Scientist: The target is GrpE from Alphaproteobacteria, a nucleotide exchange factor for the chaperone DnaK. What is the site like?

Colleague: It is mostly helical, with a connecting loop, and offers a hydrophobic surface bordered by polar and charged side chains. A 74-residue minibinder lays two helices against it.

Scientist: Here is the target sequence, which may cover only one domain: MTEHSEKNDKPTENADVTSDNDASTTEASEAAETAETAAPANDADALATAQAEISDLKDKLLRAVAETENIRRRSEREKTDAANYAITAFARDLLGVGDNLRRALDSIPEEADLGENAKNLVEGIEMTERELLNMLERHKIKKIDPKGEKFSHDLHQALFEVPDTGEEDGTIVQVMQVGYVIKDRLLRPAMVGVAKGGNKKEPMEHVDTKV

And here is the starting binder: GYKEILKKIYKFFKKAYKQLKKLLYKMQEDIEESGEDDEDDKEFMEQIKKQIDNAEKNMKKLAELIEEEEEEEE

How are mutations assessed?

Colleague: All structures and outcomes here are computed from models of the complex, and none is measured. Each step is built on the best design so far and compared with it.

Scientist: What does G35F do?

Colleague: It is expected to help, and it is carried forward. Position 35 lies in a binder loop, where neither glycine nor phenylalanine makes steady contact with the target. Elsewhere, the binder's Gln47 gains a hydrogen bond to the target's Arg138, so any benefit may be indirect.

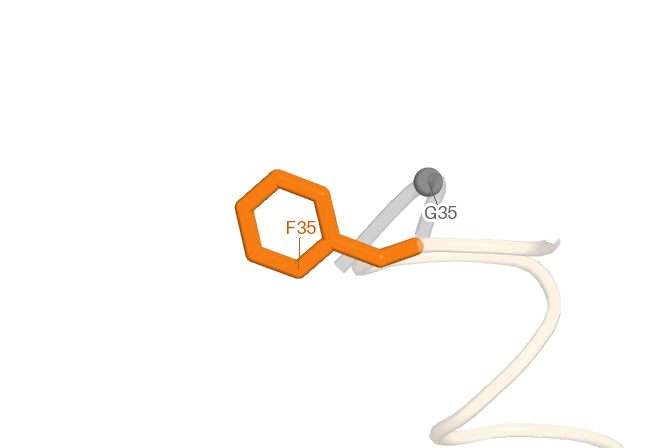
G35F with the old binder laid onto the new pose, old side chain gray and new orange; target residues, blue in close-ups, are too distant to be drawn here. These views use one predicted model apiece and draw its polar contacts as dashes; the discussion ignores those that don't recur across predictions.

Scientist: And Q19P, in the first helix?

Colleague: It comes out far behind in the prediction. The binder's Gln19 rests against the target's Gly96 and Val97, and hydrogen-bonds to Asn100 and the Val97 backbone. With proline, the complex cannot be modelled confidently. Proline cannot make those bonds and probably distorts the helix too.

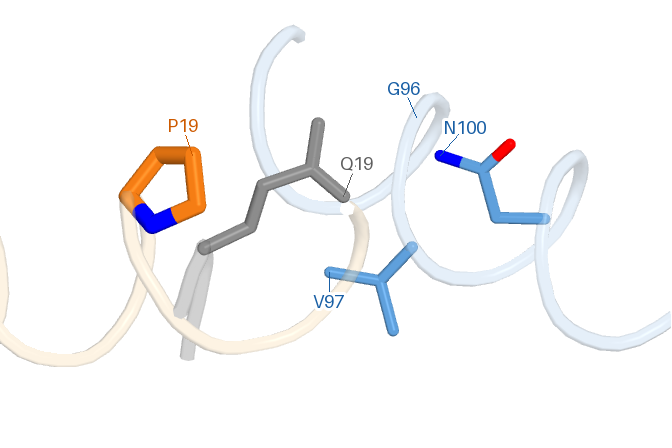
Q19P with the target's Gly96, Val97 and Asn100.

Scientist: What about D30N, further along that helix?

Colleague: The prediction is essentially unchanged, so Asp30 stays. The aspartate only grazes the target's Phe90, while asparagine sits more firmly against it. Neither that contact nor the removal of the charge seems to matter much.

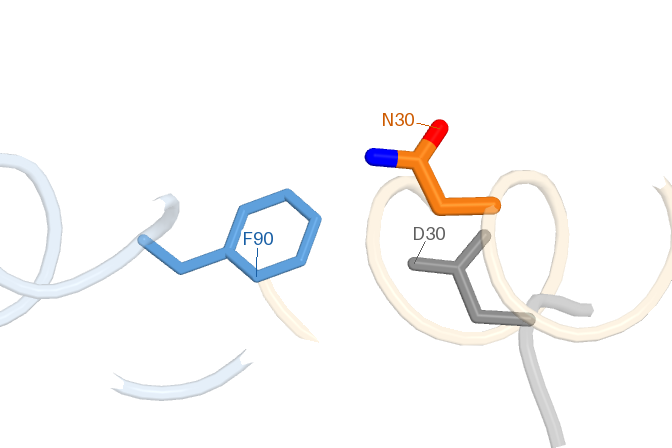
D30N with the target's Phe90.

Scientist: How does F12M fare?

Colleague: It is predicted to destabilize the complex severely. The binder's Phe12, in the first helix, lies against the target's Arg103 and Ala104, and the methionine variant has no reliable placement. Methionine is also hydrophobic, so the contacts offer no clear reason.

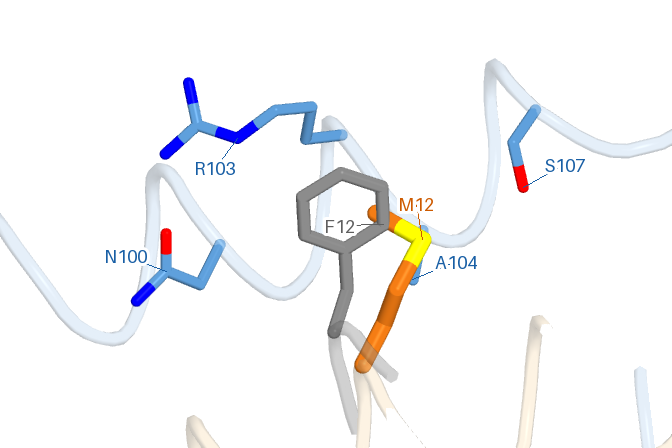
F12M with the target's Asn100, Arg103, Ala104 and Ser107.

Scientist: And L62K, in the second helix?

Colleague: That is expected to hurt badly. The binder's Leu62 meets the target's Leu121, and with lysine no dependable pose emerges. The likely cost is putting a charge where two hydrophobic side chains shield each other from water.

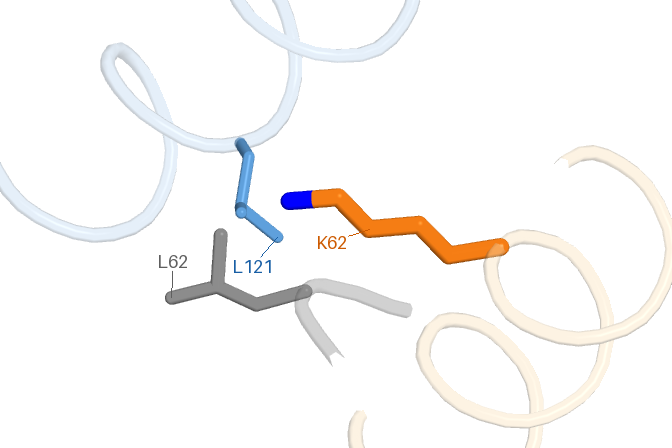
L62K laid onto the earlier design's pose, with the target's Leu121.

Scientist: What happens with N58L, one turn away?

Colleague: It comes out ahead in the prediction and joins the best design so far. Asn58 touches the target's Leu121, whereas leucine settles against Gly124 and Ile125. Glycine leaves room on the target's helix, and a nonpolar side chain plausibly suits that space beside an isoleucine. The gain comes even though the binder's Gln47 loses its hydrogen bond to Arg138.

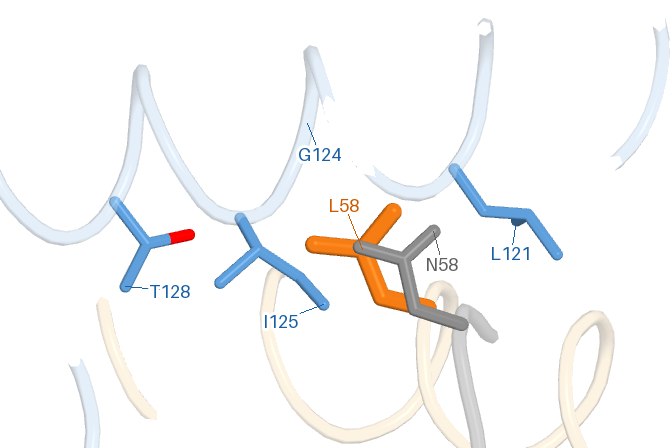
N58L with the target's Leu121, Gly124, Ile125 and Thr128.

Scientist: What does I48S do in the same helix?

Colleague: The complex is predicted to be strongly destabilized. The binder's Ile48 fits against the target's Leu94 and Met135, and the serine variant cannot be placed with confidence. Small, polar serine probably leaves that hydrophobic patch unfilled.

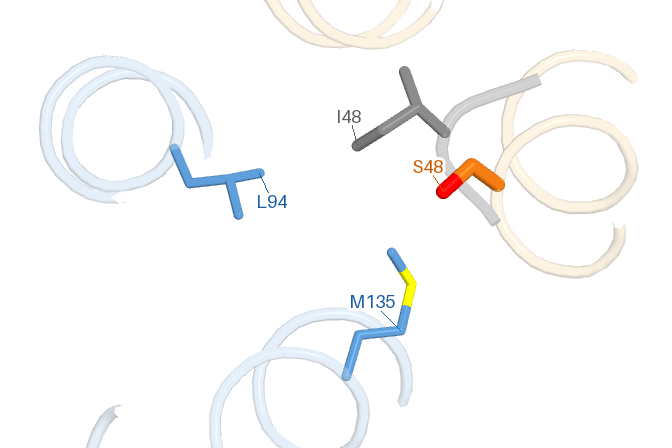
I48S with the target's Leu94 and Met135.

Scientist: And next door, Q47M?

Colleague: It is expected to hurt. Both glutamine and methionine lean on the target's Met135, so the extra hydrophobicity brings no new partner. With the target's Arg138 and His139 nearby, this position may prefer a polar tip.

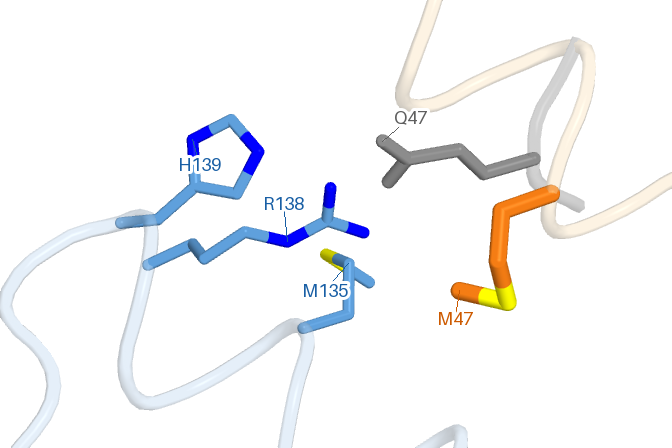
Q47M with the target's Met135, Arg138 and His139.

Scientist: Back in the first helix, what about Q19M?

Colleague: It falls far behind in the prediction. Methionine keeps the contacts with the target's Gly96 and Val97 but loses the hydrogen bonds to Asn100 and the Val97 backbone. The binder's Gln47 regains its bond to Arg138, which does not compensate. Since methionine suits a helix well, this and the proline result together point to the importance of Gln19's amide.

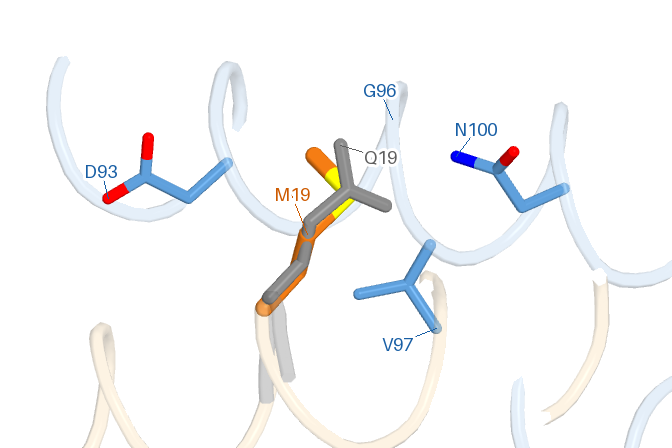
Q19M with the target's Asp93, Gly96, Val97 and Asn100.

Scientist: How does F44Q turn out, in the second helix?

Colleague: It is predicted to destabilize the complex. Phe44 covers the target's Leu94, Met135 and His139. Glutamine touches Phe90 and hydrogen-bonds to His139, but gives up Leu94 and Met135. Elsewhere, the binder's Asp30 leaves Phe90, and its Gln47 trades contact with Met135 for a bond to Arg138. The new hydrogen bonds apparently cannot replace the hydrophobic coverage.

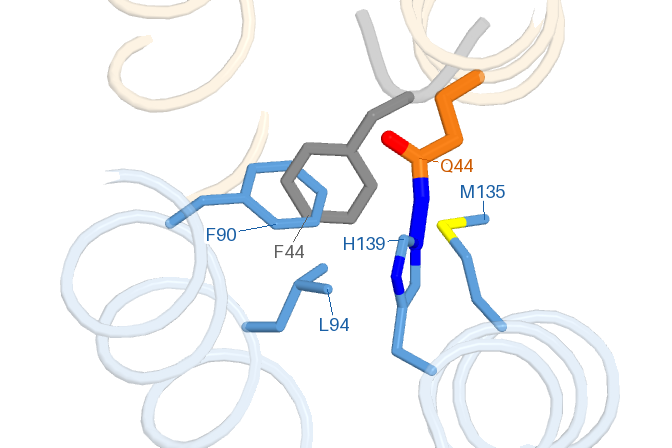
F44Q with the target's Phe90, Leu94, Met135 and His139.

Scientist: What does F12M do now that Leu58 is present?

Colleague: Again it is expected to hurt greatly. Phe12 still rests on the target's Arg103 and Ala104, and methionine still yields no trustworthy pose.

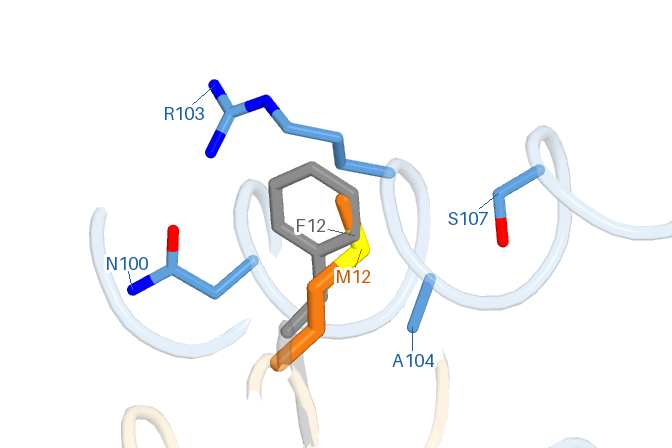
F12M in the Leu58 design, with the target's Asn100, Arg103, Ala104 and Ser107.

Scientist: And F12N?

Colleague: It comes out about level in the prediction, and Phe12 is retained. Asparagine keeps the contacts with the target's Arg103 and Ala104, so an aromatic ring does not appear essential. Why asparagine is tolerated and methionine is not remains unexplained.

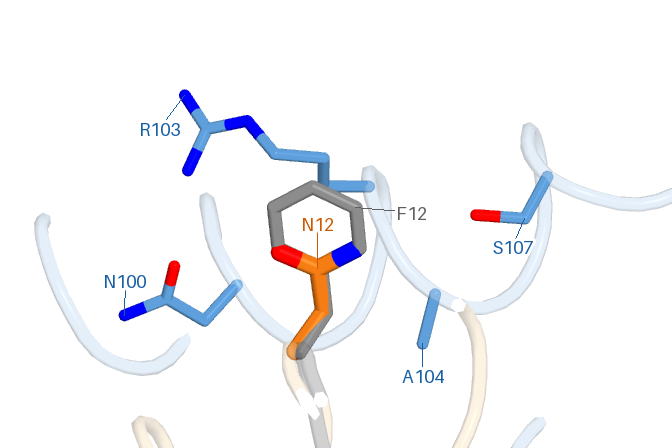
F12N with the target's Asn100, Arg103, Ala104 and Ser107.

Scientist: What about Q47E?

Colleague: This mutation is predicted to stabilize the complex, and it is kept. Glutamate preserves glutamine's contact with the target's Met135 and adds a salt bridge to Arg138 and a hydrogen bond to His139. A similar shape with a negative tip seems well matched to those neighbors, with which methionine forms no such bonds.

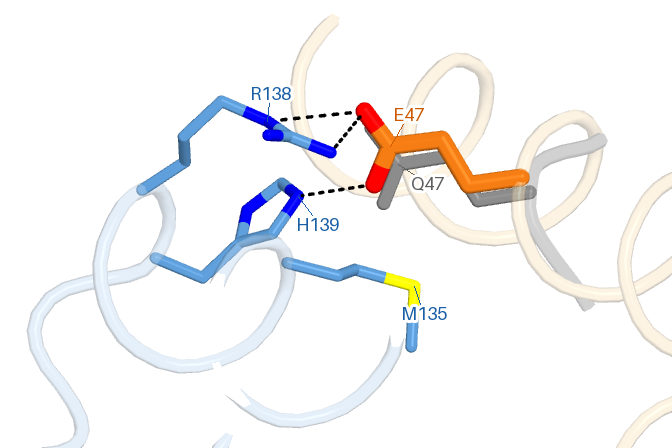
Q47E with the target's Met135, Arg138 and His139.

Scientist: How does M27K do, in the first helix?

Colleague: The prediction puts it far behind. The binder's Met27 lies against the target's Phe90, but lysine hardly reaches the ring. Its charged end probably favors water, weakening a hydrophobic contact.

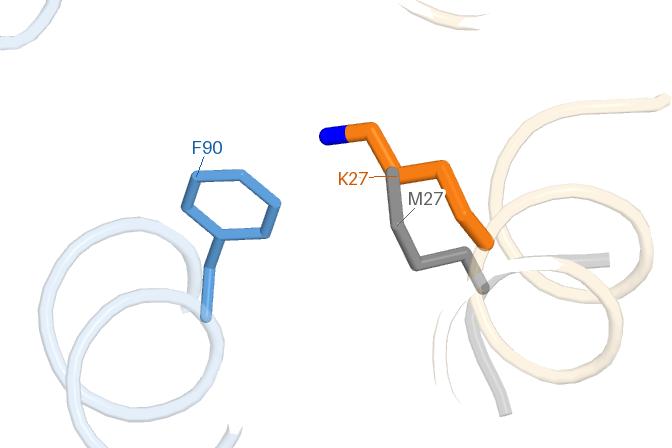
M27K with the target's Phe90.

Scientist: And Q51H, in the second helix?

Colleague: It is expected to hurt. Gln51 only brushes the target's Thr128, Glu131 and Leu132, while histidine presses against Glu131 and Met135. Closer contact is evidently not enough. The rigid, polar ring may fit poorly, though the contacts do not establish that.

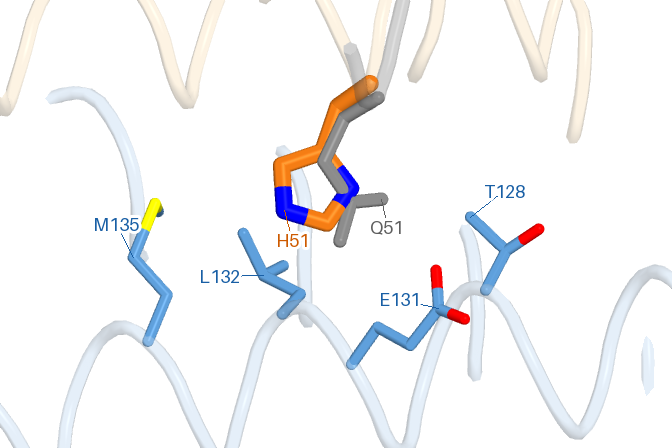
Q51H with the target's Thr128, Glu131, Leu132 and Met135.

Scientist: What about E47Q/Q51L/L65Q, all in that helix?

Colleague: Together they make little predicted difference, and none is adopted at this step. Gln47 keeps the target's Met135 but loses the bonds to Arg138 and His139. Leu51 makes firm contact with Leu132. Leu65 rests on Asn117 and Ala118, whereas Gln65 just skims Asn117. Reversing Q47E should carry a cost, which Leu51 may offset, but the effects are not separated.

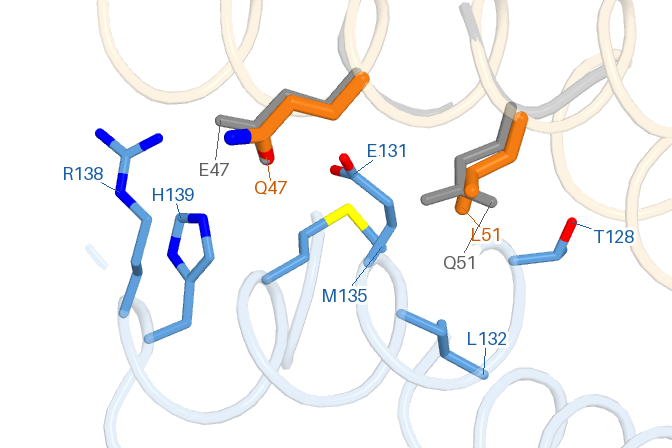
E47Q and Q51L with the target's Thr128, Glu131, Leu132, Met135, Arg138 and His139.

Scientist: And K15M/D40E/Q51L?

Colleague: That combination comes out ahead in the prediction, and all three are carried forward. In the first helix, Met15 touches the target's Asn100 as lysine does. In the second, neither Asp40 nor Glu40 has a steady target contact, while Leu51 replaces glutamine's glancing contacts with packing against Leu132 and Met135. That hydrophobic match is a plausible contributor, but no mutation here can be credited alone.

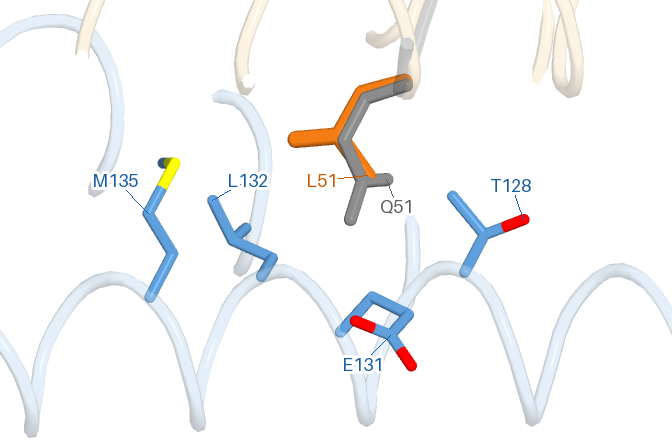
Q51L with the target's Thr128, Glu131, Leu132 and Met135.

Scientist: What does I48S do with Leu51 nearby?

Colleague: It is still expected to hurt badly. Serine loses isoleucine's contact with the target's Leu94 and scarcely touches Met135. The binder's Leu51 picks up Thr128, but its first helix loosens: Gln19 no longer packs against Val97, Lys26 loses its salt bridge to Asp93, and Asp30 leaves Phe90. This suggests that Ile48 helps seat both helices.

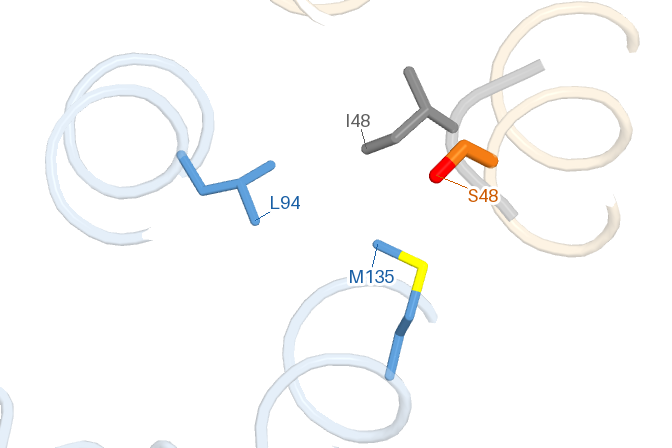
I48S in the Leu51 design, with the target's Leu94 and Met135.

Scientist: Which design is best overall?

Colleague: The one carrying K15M/G35F/D40E/Q47E/Q51L/N58L. It comes out far ahead of the start in the prediction, with a confidently modelled interface. Its sequence is: GYKEILKKIYKFFKMAYKQLKKLLYKMQEDIEESFEDDEEDKEFMEEIKKLIDNAEKLMKKLAELIEEEEEEEE

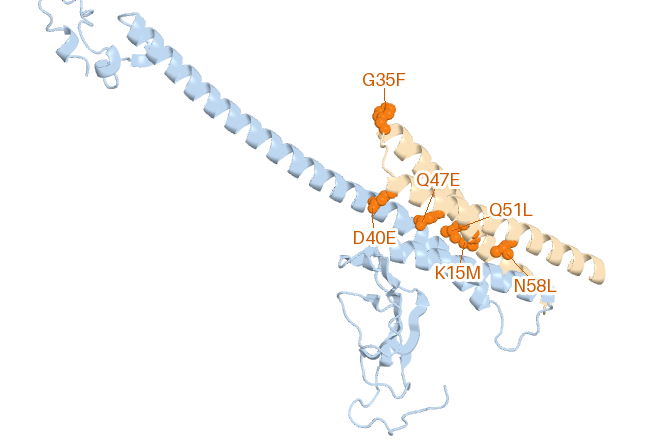
The whole final complex, with the target pale blue, the binder pale orange and the side chains that differ from the start as orange spheres.

Scientist: So what does this target want from a binder?

Colleague: The predictions favor sizeable hydrophobic side chains along its nonpolar surface: the binder's Met27 on the target's Phe90, Phe44 and Ile48 on Leu94 and Met135, Leu58 by Gly124 and Ile125, and Leu62 on Leu121. Leu51 against Leu132 fits that pattern, though it is never assessed alone.

They also favor matched polar groups: the binder's Gln19 hydrogen-bonding to the target's Asn100 and Val97 backbone, and a negative charge at binder position 47 facing Arg138 and His139. Phe35 is favored too, without any steady contact.

On the binder, the predictions argue against lysine at 27 or 62, glutamine at 44, serine at 48, histidine at 51, proline at 19, and methionine at 12, 19 or 47. Hydrophobicity is expected to help where it meets a nonpolar surface, and to hurt where it replaces a well-placed polar group.